Client: The target is gamma-glutamylcyclotransferase AIG2-like domain-containing protein: MFAIVYGTLKQGHSNNGILKNSKFVVGGVVRGFKLYYAGFPVAAPSEGDCIKVEVWDIGNPENDKTATETLQRLDWLEGYREDAPDGSMYLRKPVTVFTDDGGRVEGQMYVGNSRSWRDFKAMREMGKDETGIYQWP

The starting nanobody is: EVQLVESGGGLVQPGGSLRLSCAASDYTFSDLDMGWYRQAPGKGREFVAAIFTDGLIAYADSVKGRFTISRDNSKNTVYLQMNSLRAEDTAVYYCAANDPLKGSKDYWGQGTQVTVSS

Predicted starting complex, target first:
């Protein structure tokens, strides 16, 4: 399973230690999203926009206890409840990453749950890099 | 069944400090990941800090450097030391617990109000 991270879970960031038993694979971009700032990054759907991400291999949560623990800690950090997704802060969703080496991979990314947030447009938008891609510094 | 009881909330001036406590009712406390969330009026519940069973700590970027989470397993208690408080820290603060090996069953306290106002 690939975890797709764009914020505090990135290498060198405050929460990367949750991925301590996982392996960085490659950087890339996810299309159709932008980033908002709410004291932390919130990815939201936005046609024509892109966010910069990292791809992490967490192992197989279905049959590896370490991978199960990593996924559960990620879900808890993001406030995702698989059994009650409508009440979650973030939703864990399948996304396609266009990788920096020219390939593509499928992974899971945490995106803002529109049902848990009143209005994304009232939040501060993150800045783009010189290529027009949203990034958490 | 784990029950969580928060305390230590109150009214404080900007730049001030508060220490939140969360007492757990179950002596399996050392098997639980512990954390704090907060919810301001009209906003979703947001992650603040977590302390995991293996000693790993996580913070929201908005509180990093100002807030410190710690735990005392002998007292079944998790703490949140909040320094350099700002108006935007005003929220109900919830203690949360999760057993990382027994699925996604979460335990929540009823919350304690923190108000930062001059």
């Amino acid at each position: 399973m690939f975890a797709i991270v764009y914020g505090t879970l990135k290498q060198g960031h405050s929460n990367n230690g949750i991925l301590k038993n996982s392996k960085f694979v490659v950087g890339g971009v996810v299309r159709g999203f932008k980033l908002y700032y709410a004291g932390f990054p919130v990815a939201a759907p936005s046609e024509g926009d892109c966010i910069k991400v990292e791809v992490w291999d967490i192992g197989n949560p279905e049959n590896d206890k370490t991978a199960t623990e990593t996924l559960q800690r990620l879900d808890w950090l993001e406030g995702y409840r698989e059994d009650a997704p409508d009440g979650s802060m973030y939703l864990r969703k399948p996304v396609t990453v266009f990788t920096d080496d020219g390939g593509r991979v499928e992974g899971q990314m945490y995106v803002g749950n529109s049902r848990s947030w009143r209005d994304f447009k009232a939040m501060r938008e993150m800045g783009k890099d010189e290529t027009g891609i949203y990034q958490w510094p | 069944e784990v029950q969580l009881v928060e305390s230590g909330g109150g009214l404080v001036q900007p730049g001030g400090s508060l220490r939140l406590s969360c007492a757990a009712s179950d002596y399996t406390f050392s098997d639980l990941d512990m954390g704090w969330y907060r919810q301001a009026p009209g906003k979703g519940r947001e992650f603040v800090a977590a302390i995991f069973t293996d000693g790993l700590i996580a913070y929201a970027d908005s509180v990093k450097g100002r807030f410190t989470i710690s735990r005392d397993n002998s007292k079944n208690t998790v703490y949140l030391q909040m320094n350099s408080l700002r108006a935007e820290d005003t929220a109900v603060y919830y203690c949360a617990a999760n057993d990382p090996l027994k699925g996604s069953k979460d335990y929540w306290g009823q919350g304690t109000q923190v108000t930062v106002s001059s």

Consultant: All structures and outcomes here are computed predictions, not laboratory measurements.

Client: Would p.Asp54Glu + p.Ile57Thr + p.Pro100His, numbered sequentially along the chain, be preferred over the starting nanobody?

Consultant: Yes, it is predicted to bind better and becomes the running best. In CDR3, His100 rests against target Gln72 and Arg73, whereas proline touched Glu69. In CDR2, Glu54 keeps the salt bridges to target Lys20 and Arg73, despite approaching the like-charged Glu69. Binder position 57 makes no steady contact either way. No substitution can be credited alone.

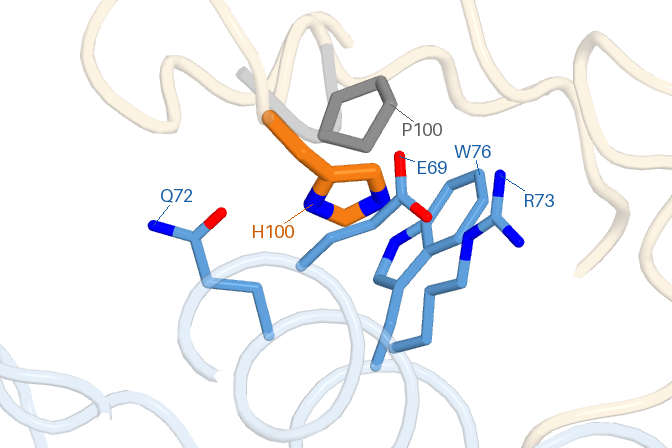
Close-up of p.Pro100His, old side chain gray and new orange, with target Glu69, Gln72, Arg73 and Trp76 in blue. The close-ups each come from a single predicted structure, whose polar contacts are dashed; only those that persist from model to model count as bonds in the text.

Client: Judge p.Tyr59Gln + p.Asn98Leu: does binding drop?

Consultant: No, predicted binding climbs, and both carry forward. CDR3's Leu98 touches target Gln72 as well as Trp76, which asparagine already reached. A nonpolar side chain plausibly suits that aromatic ring. Binder position 59 keeps its backbone hydrogen bond to target Asn15.

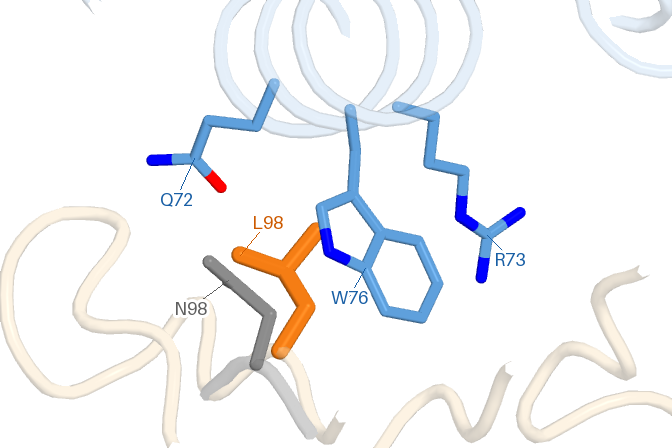
The p.Asn98Leu substitution beside target Gln72, Arg73 and Trp76.

Client: Would p.Gly35Ile + p.Glu54Leu + p.Leu56Gly outcompete the running best?

Consultant: No, it is predicted to lose heavily, with no reliable pose. Leucine cannot replace binder Glu54's salt bridges, and glycine removes the Leu56 side chain that lay against target Gly17 and Lys20. Isoleucine in CDR1 may also crowd target Trp76.

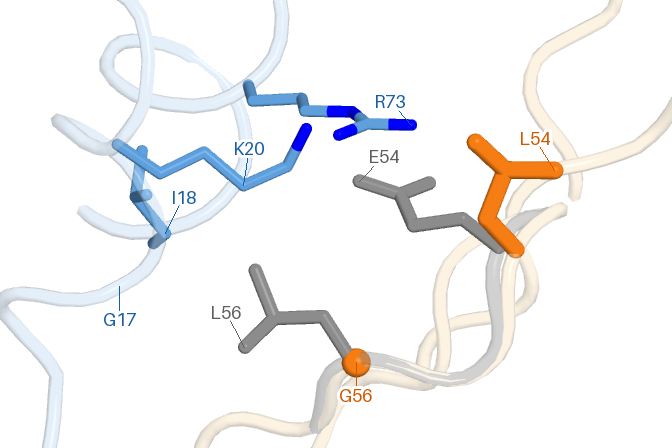
The p.Glu54Leu + p.Leu56Gly substitutions laid onto the earlier pose, with target Gly17, Ile18, Lys20 and Arg73.

Client: Would p.Phe52Gln + p.Ala97Met + p.Asp106Gln be preferred?

Consultant: No, the running best is predicted to bind far better. The variant cannot be placed confidently. It gives up CDR2's Phe52 ring against target Ile18, Arg73 and Trp76, and CDR3's Asp106 salt bridge to target Arg81. Either could matter, as could the bulk replacing binder Ala97, which only grazed target Trp76.

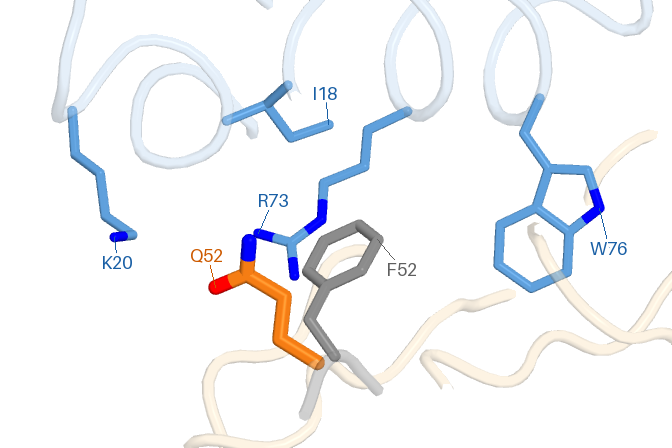
The p.Phe52Gln substitution laid onto the earlier pose, with target Ile18, Lys20, Arg73 and Trp76.

Client: Judge p.Asp33Glu + p.Leu98Pro: does binding drop?

Consultant: Yes, predicted binding drops sharply, leaving no dependable pose. CDR1's Asp33 paired with target Arg73 and touched Trp76, and a longer acid may fit poorly there. Proline could distort CDR3 and sacrifice leucine's packing.

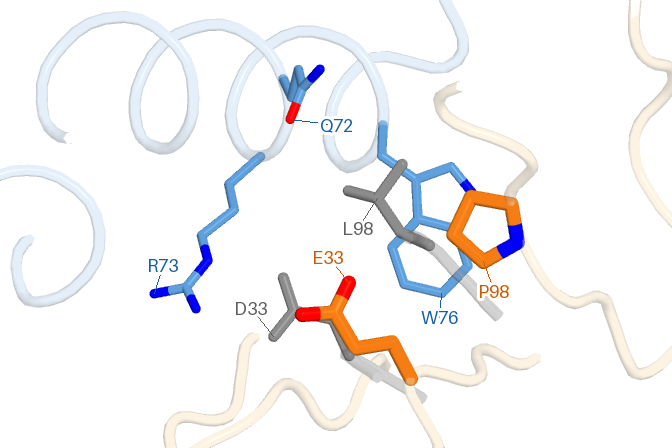
The p.Asp33Glu + p.Leu98Pro substitutions with target Gln72, Arg73 and Trp76.

Client: Would p.Phe52Pro + p.Leu56Ile + p.Leu98Met outcompete the running best?

Consultant: No, it is expected to lose badly, and its placement is uncertain. Proline removes the ring against target Trp76 and may bend CDR2. The other substitutions reshape two contacting binder leucines while staying nonpolar, and their share is unknown.

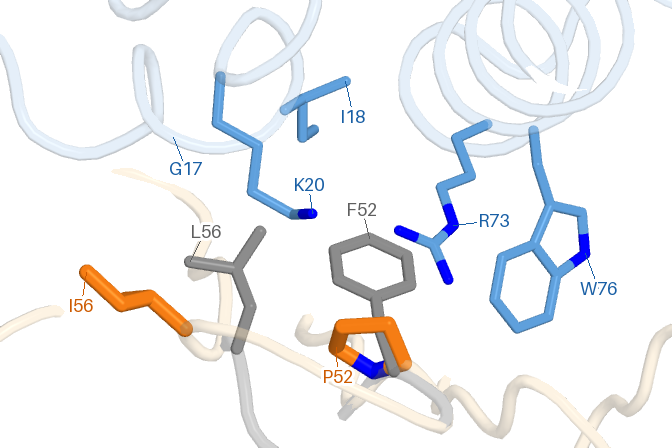
The p.Phe52Pro + p.Leu56Ile substitutions laid onto the earlier pose, with target Gly17, Ile18, Lys20, Arg73 and Trp76.

Client: Would p.Ala50Glu + p.His100Ser be preferred?

Consultant: No, the prediction strongly favors the running best and gives the variant no convincing pose. CDR2's small Ala50 sat against target Trp76, where glutamate may bury a charge. Serine may be too short to reproduce binder His100's contacts in the running best, with target Glu69 and Gln72.

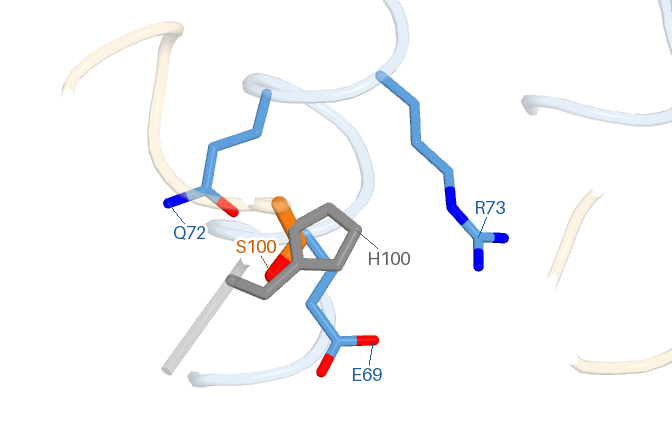
The p.His100Ser substitution laid onto the earlier pose, with target Glu69, Gln72 and Arg73.

Client: Judge p.Met34Tyr + p.Gln59Asn + p.His100Trp: does binding drop?

Consultant: Yes, predicted binding falls steeply. Binder Trp100 touches target Glu69, Gln72 and Arg73 but lacks histidine's hydrogen bond to Gln72. Binder Asn59 retains the backbone bond, and CDR1's position 34 still only brushes target Trp76. These contacts do not fully explain so large a loss.

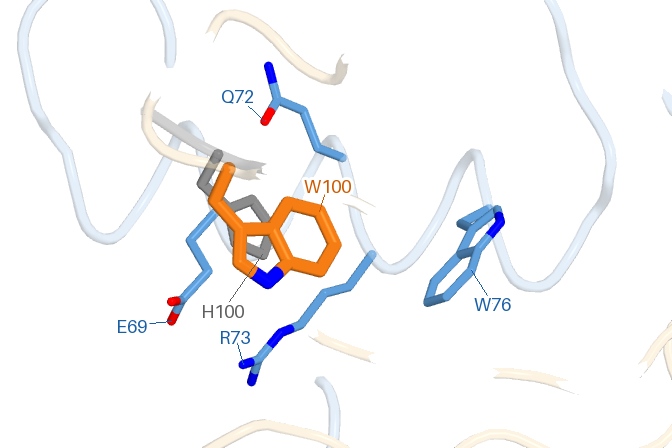
The p.His100Trp substitution with target Glu69, Gln72, Arg73 and Trp76.

Client: Would p.Thr53Glu + p.His100Tyr outcompete the running best?

Consultant: No, it is predicted to lose by a wide margin. CDR2's Thr53 hardly reached target Arg73, while glutamate sits near target Glu69, suggesting repulsion. Binder Tyr100 also trades the hydrogen bond to target Gln72 for one to Arg73.

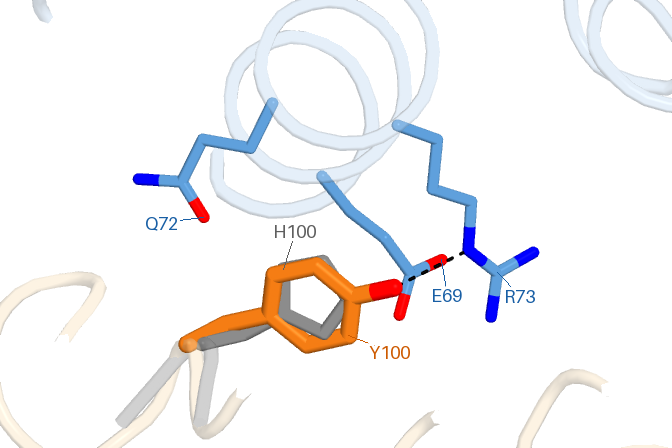
The p.His100Tyr substitution with target Glu69, Gln72 and Arg73.

Client: Would p.Gly35Thr + p.Ala58Ile be preferred?

Consultant: No, modelled binding is far worse, without a trustworthy pose. Binder Gly35 skimmed target Trp76, and CDR2's Ala58 skimmed target Asn15, Ile18 and Leu77. Small residues with little contact may still have no room to grow.

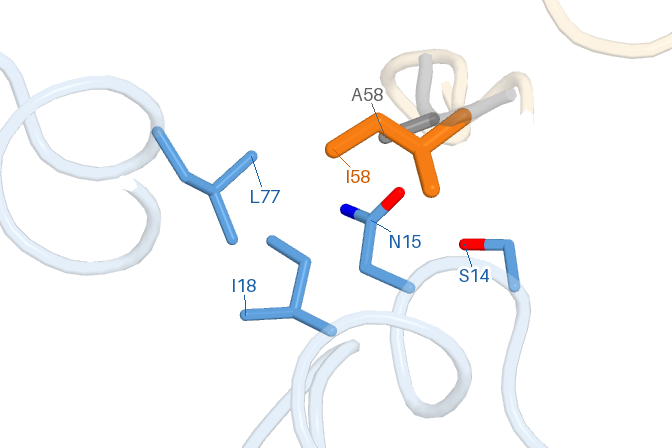
The p.Ala58Ile substitution with target Ser14, Asn15, Ile18 and Leu77.

Client: Judge p.Phe52Tyr + p.Leu98Val: does binding drop?

Consultant: Yes, predicted binding drops greatly. Binder Tyr52 keeps phenylalanine's partners, while the shorter Val98 keeps target Trp76 but loses Gln72. An awkwardly placed hydroxyl or reduced packing could contribute, though the contacts change little for such a fall.

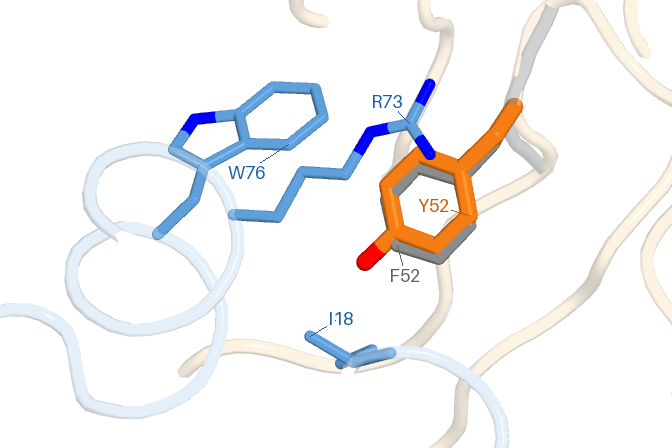
The p.Phe52Tyr substitution with target Ile18, Arg73 and Trp76.

Client: Would p.Phe52Met + p.Ser104Gly outcompete the running best?

Consultant: Yes, the prediction suggests so, and it becomes the running best. Binder Met52 stays against target Arg73 and Trp76 but leaves Ile18. In CDR3, Gly104 surrenders serine's hydrogen bond to target Gln72, while Leu98 gains contact with target Arg73. Added flexibility may let the loops settle better despite the lost contacts.

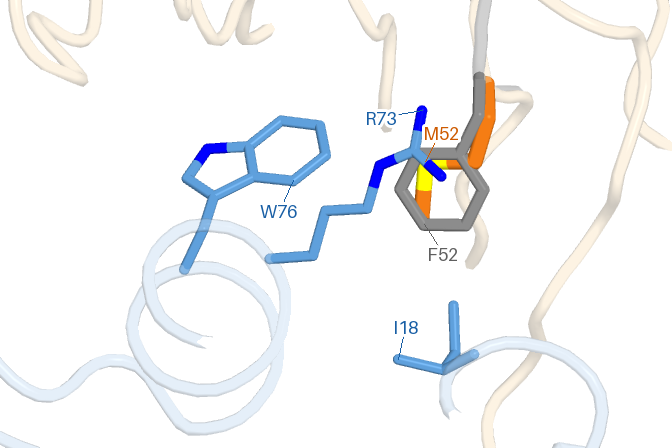
The p.Phe52Met substitution with target Ile18, Arg73 and Trp76.

Client: Would p.Met52Phe + p.Glu54Asp + p.Leu56Tyr be preferred?

Consultant: No, the running best is predicted to bind far better. Binder Phe52 regains target Ile18 but loses Trp76, and the shorter Asp54 pairs with target Lys20 but not Arg73. Binder Tyr56 hydrogen-bonds to target Gly17's backbone and leaves Ile18. Both restored residues once made the missing contacts, so tyrosine may be shifting CDR2.

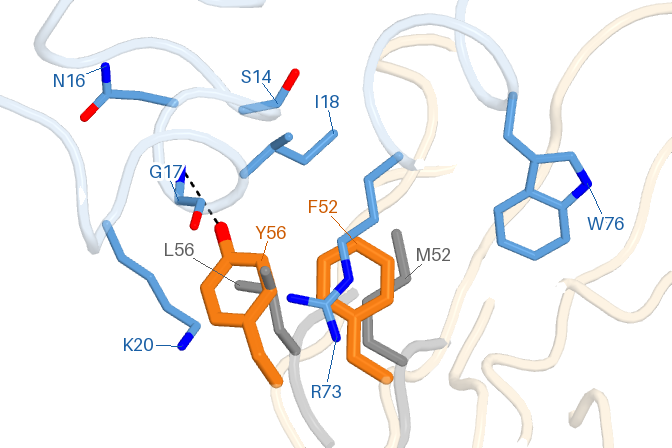
The p.Met52Phe + p.Leu56Tyr substitutions with target Gly17, Ile18, Lys20, Arg73 and Trp76.

Client: Judge p.Gly104Ser + p.Asp106Phe: does binding drop?

Consultant: Yes, computed binding drops sharply. Binder Ser104 recovers its hydrogen bond to target Gln72, but Phe106 swaps the salt bridge with target Arg81 for contact with Trp76. Framework Asp61 also loses target Tyr37 and Gly39. The charge pair plausibly matters, although this round does not isolate it.

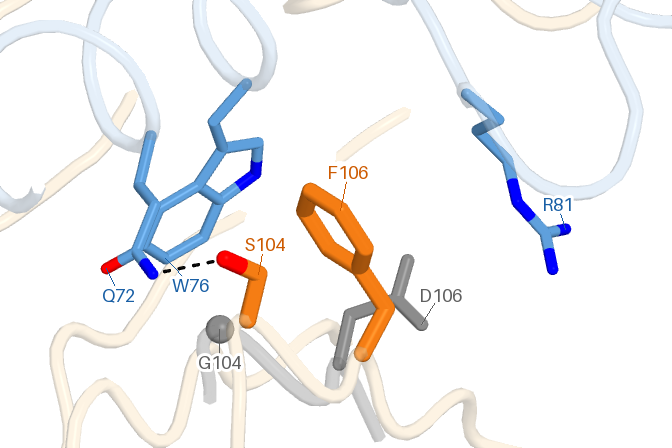
The p.Gly104Ser + p.Asp106Phe substitutions with target Gln72, Trp76 and Arg81.

Client: Would p.Leu98Thr + p.Asp106Glu outcompete the running best?

Consultant: No, it is expected to lose. Binder Thr98 keeps only target Trp76, while Glu106 preserves the salt bridge and also touches that ring. The pose shifts, costing binder Tyr37 its hydrogen bond and binder Phe47 and Ala50 their packing. Retaining the charge may explain why this loss is milder than the previous round's.

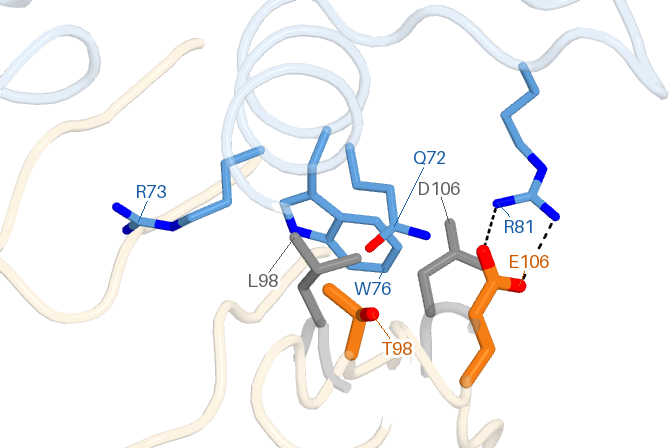
The p.Leu98Thr + p.Asp106Glu substitutions with target Gln72, Arg73, Trp76 and Arg81.

Client: Which design is best overall?

Consultant: The one carrying p.Phe52Met + p.Asp54Glu + p.Ile57Thr + p.Tyr59Gln + p.Asn98Leu + p.Pro100His + p.Ser104Gly. It has a confidently modelled interface and is predicted to bind far better than the start: EVQLVESGGGLVQPGGSLRLSCAASDYTFSDLDMGWYRQAPGKGREFVAAIMTEGLTAQADSVKGRFTISRDNSKNTVYLQMNSLRAEDTAVYYCAALDHLKGGKDYWGQGTQVTVSS

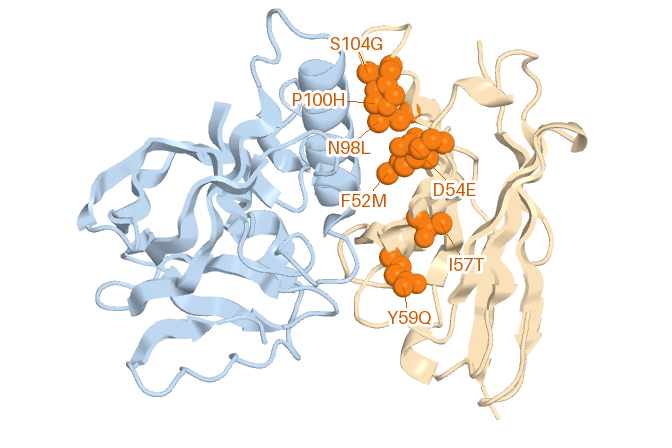
The whole final complex, target pale blue and binder pale orange, with side chains that differ from the start as orange spheres.

Client: What does this target want from a binder?

Consultant: The predictions favor nonpolar packing around the target's helical Trp76, from binder Ala50, Met52, Ala96 and Leu98, with binder Leu56 covering target Gly17 and Ile18. They favor acids facing its positive charges: binder Asp33 and Glu54 at target Arg73, Glu54 also at target Lys20, and binder Asp106 at target Arg81.

Binder His100 hydrogen-bonds to target Gln72, and binder Gln59's backbone to target Asn15. The framework contributes too, through Tyr37 at target Trp76, Phe47 at target Leu77, and Asp61 and Ser62 at target Gly39.

Because substitutions come in groups, individual cautions are inferences. The predictions discourage enlarging binder positions 35, 50 and 58, adding an acid at 53, removing the charge at 54 or 106, putting proline or polar side chains at 52 or 98, and replacing Leu56 or His100.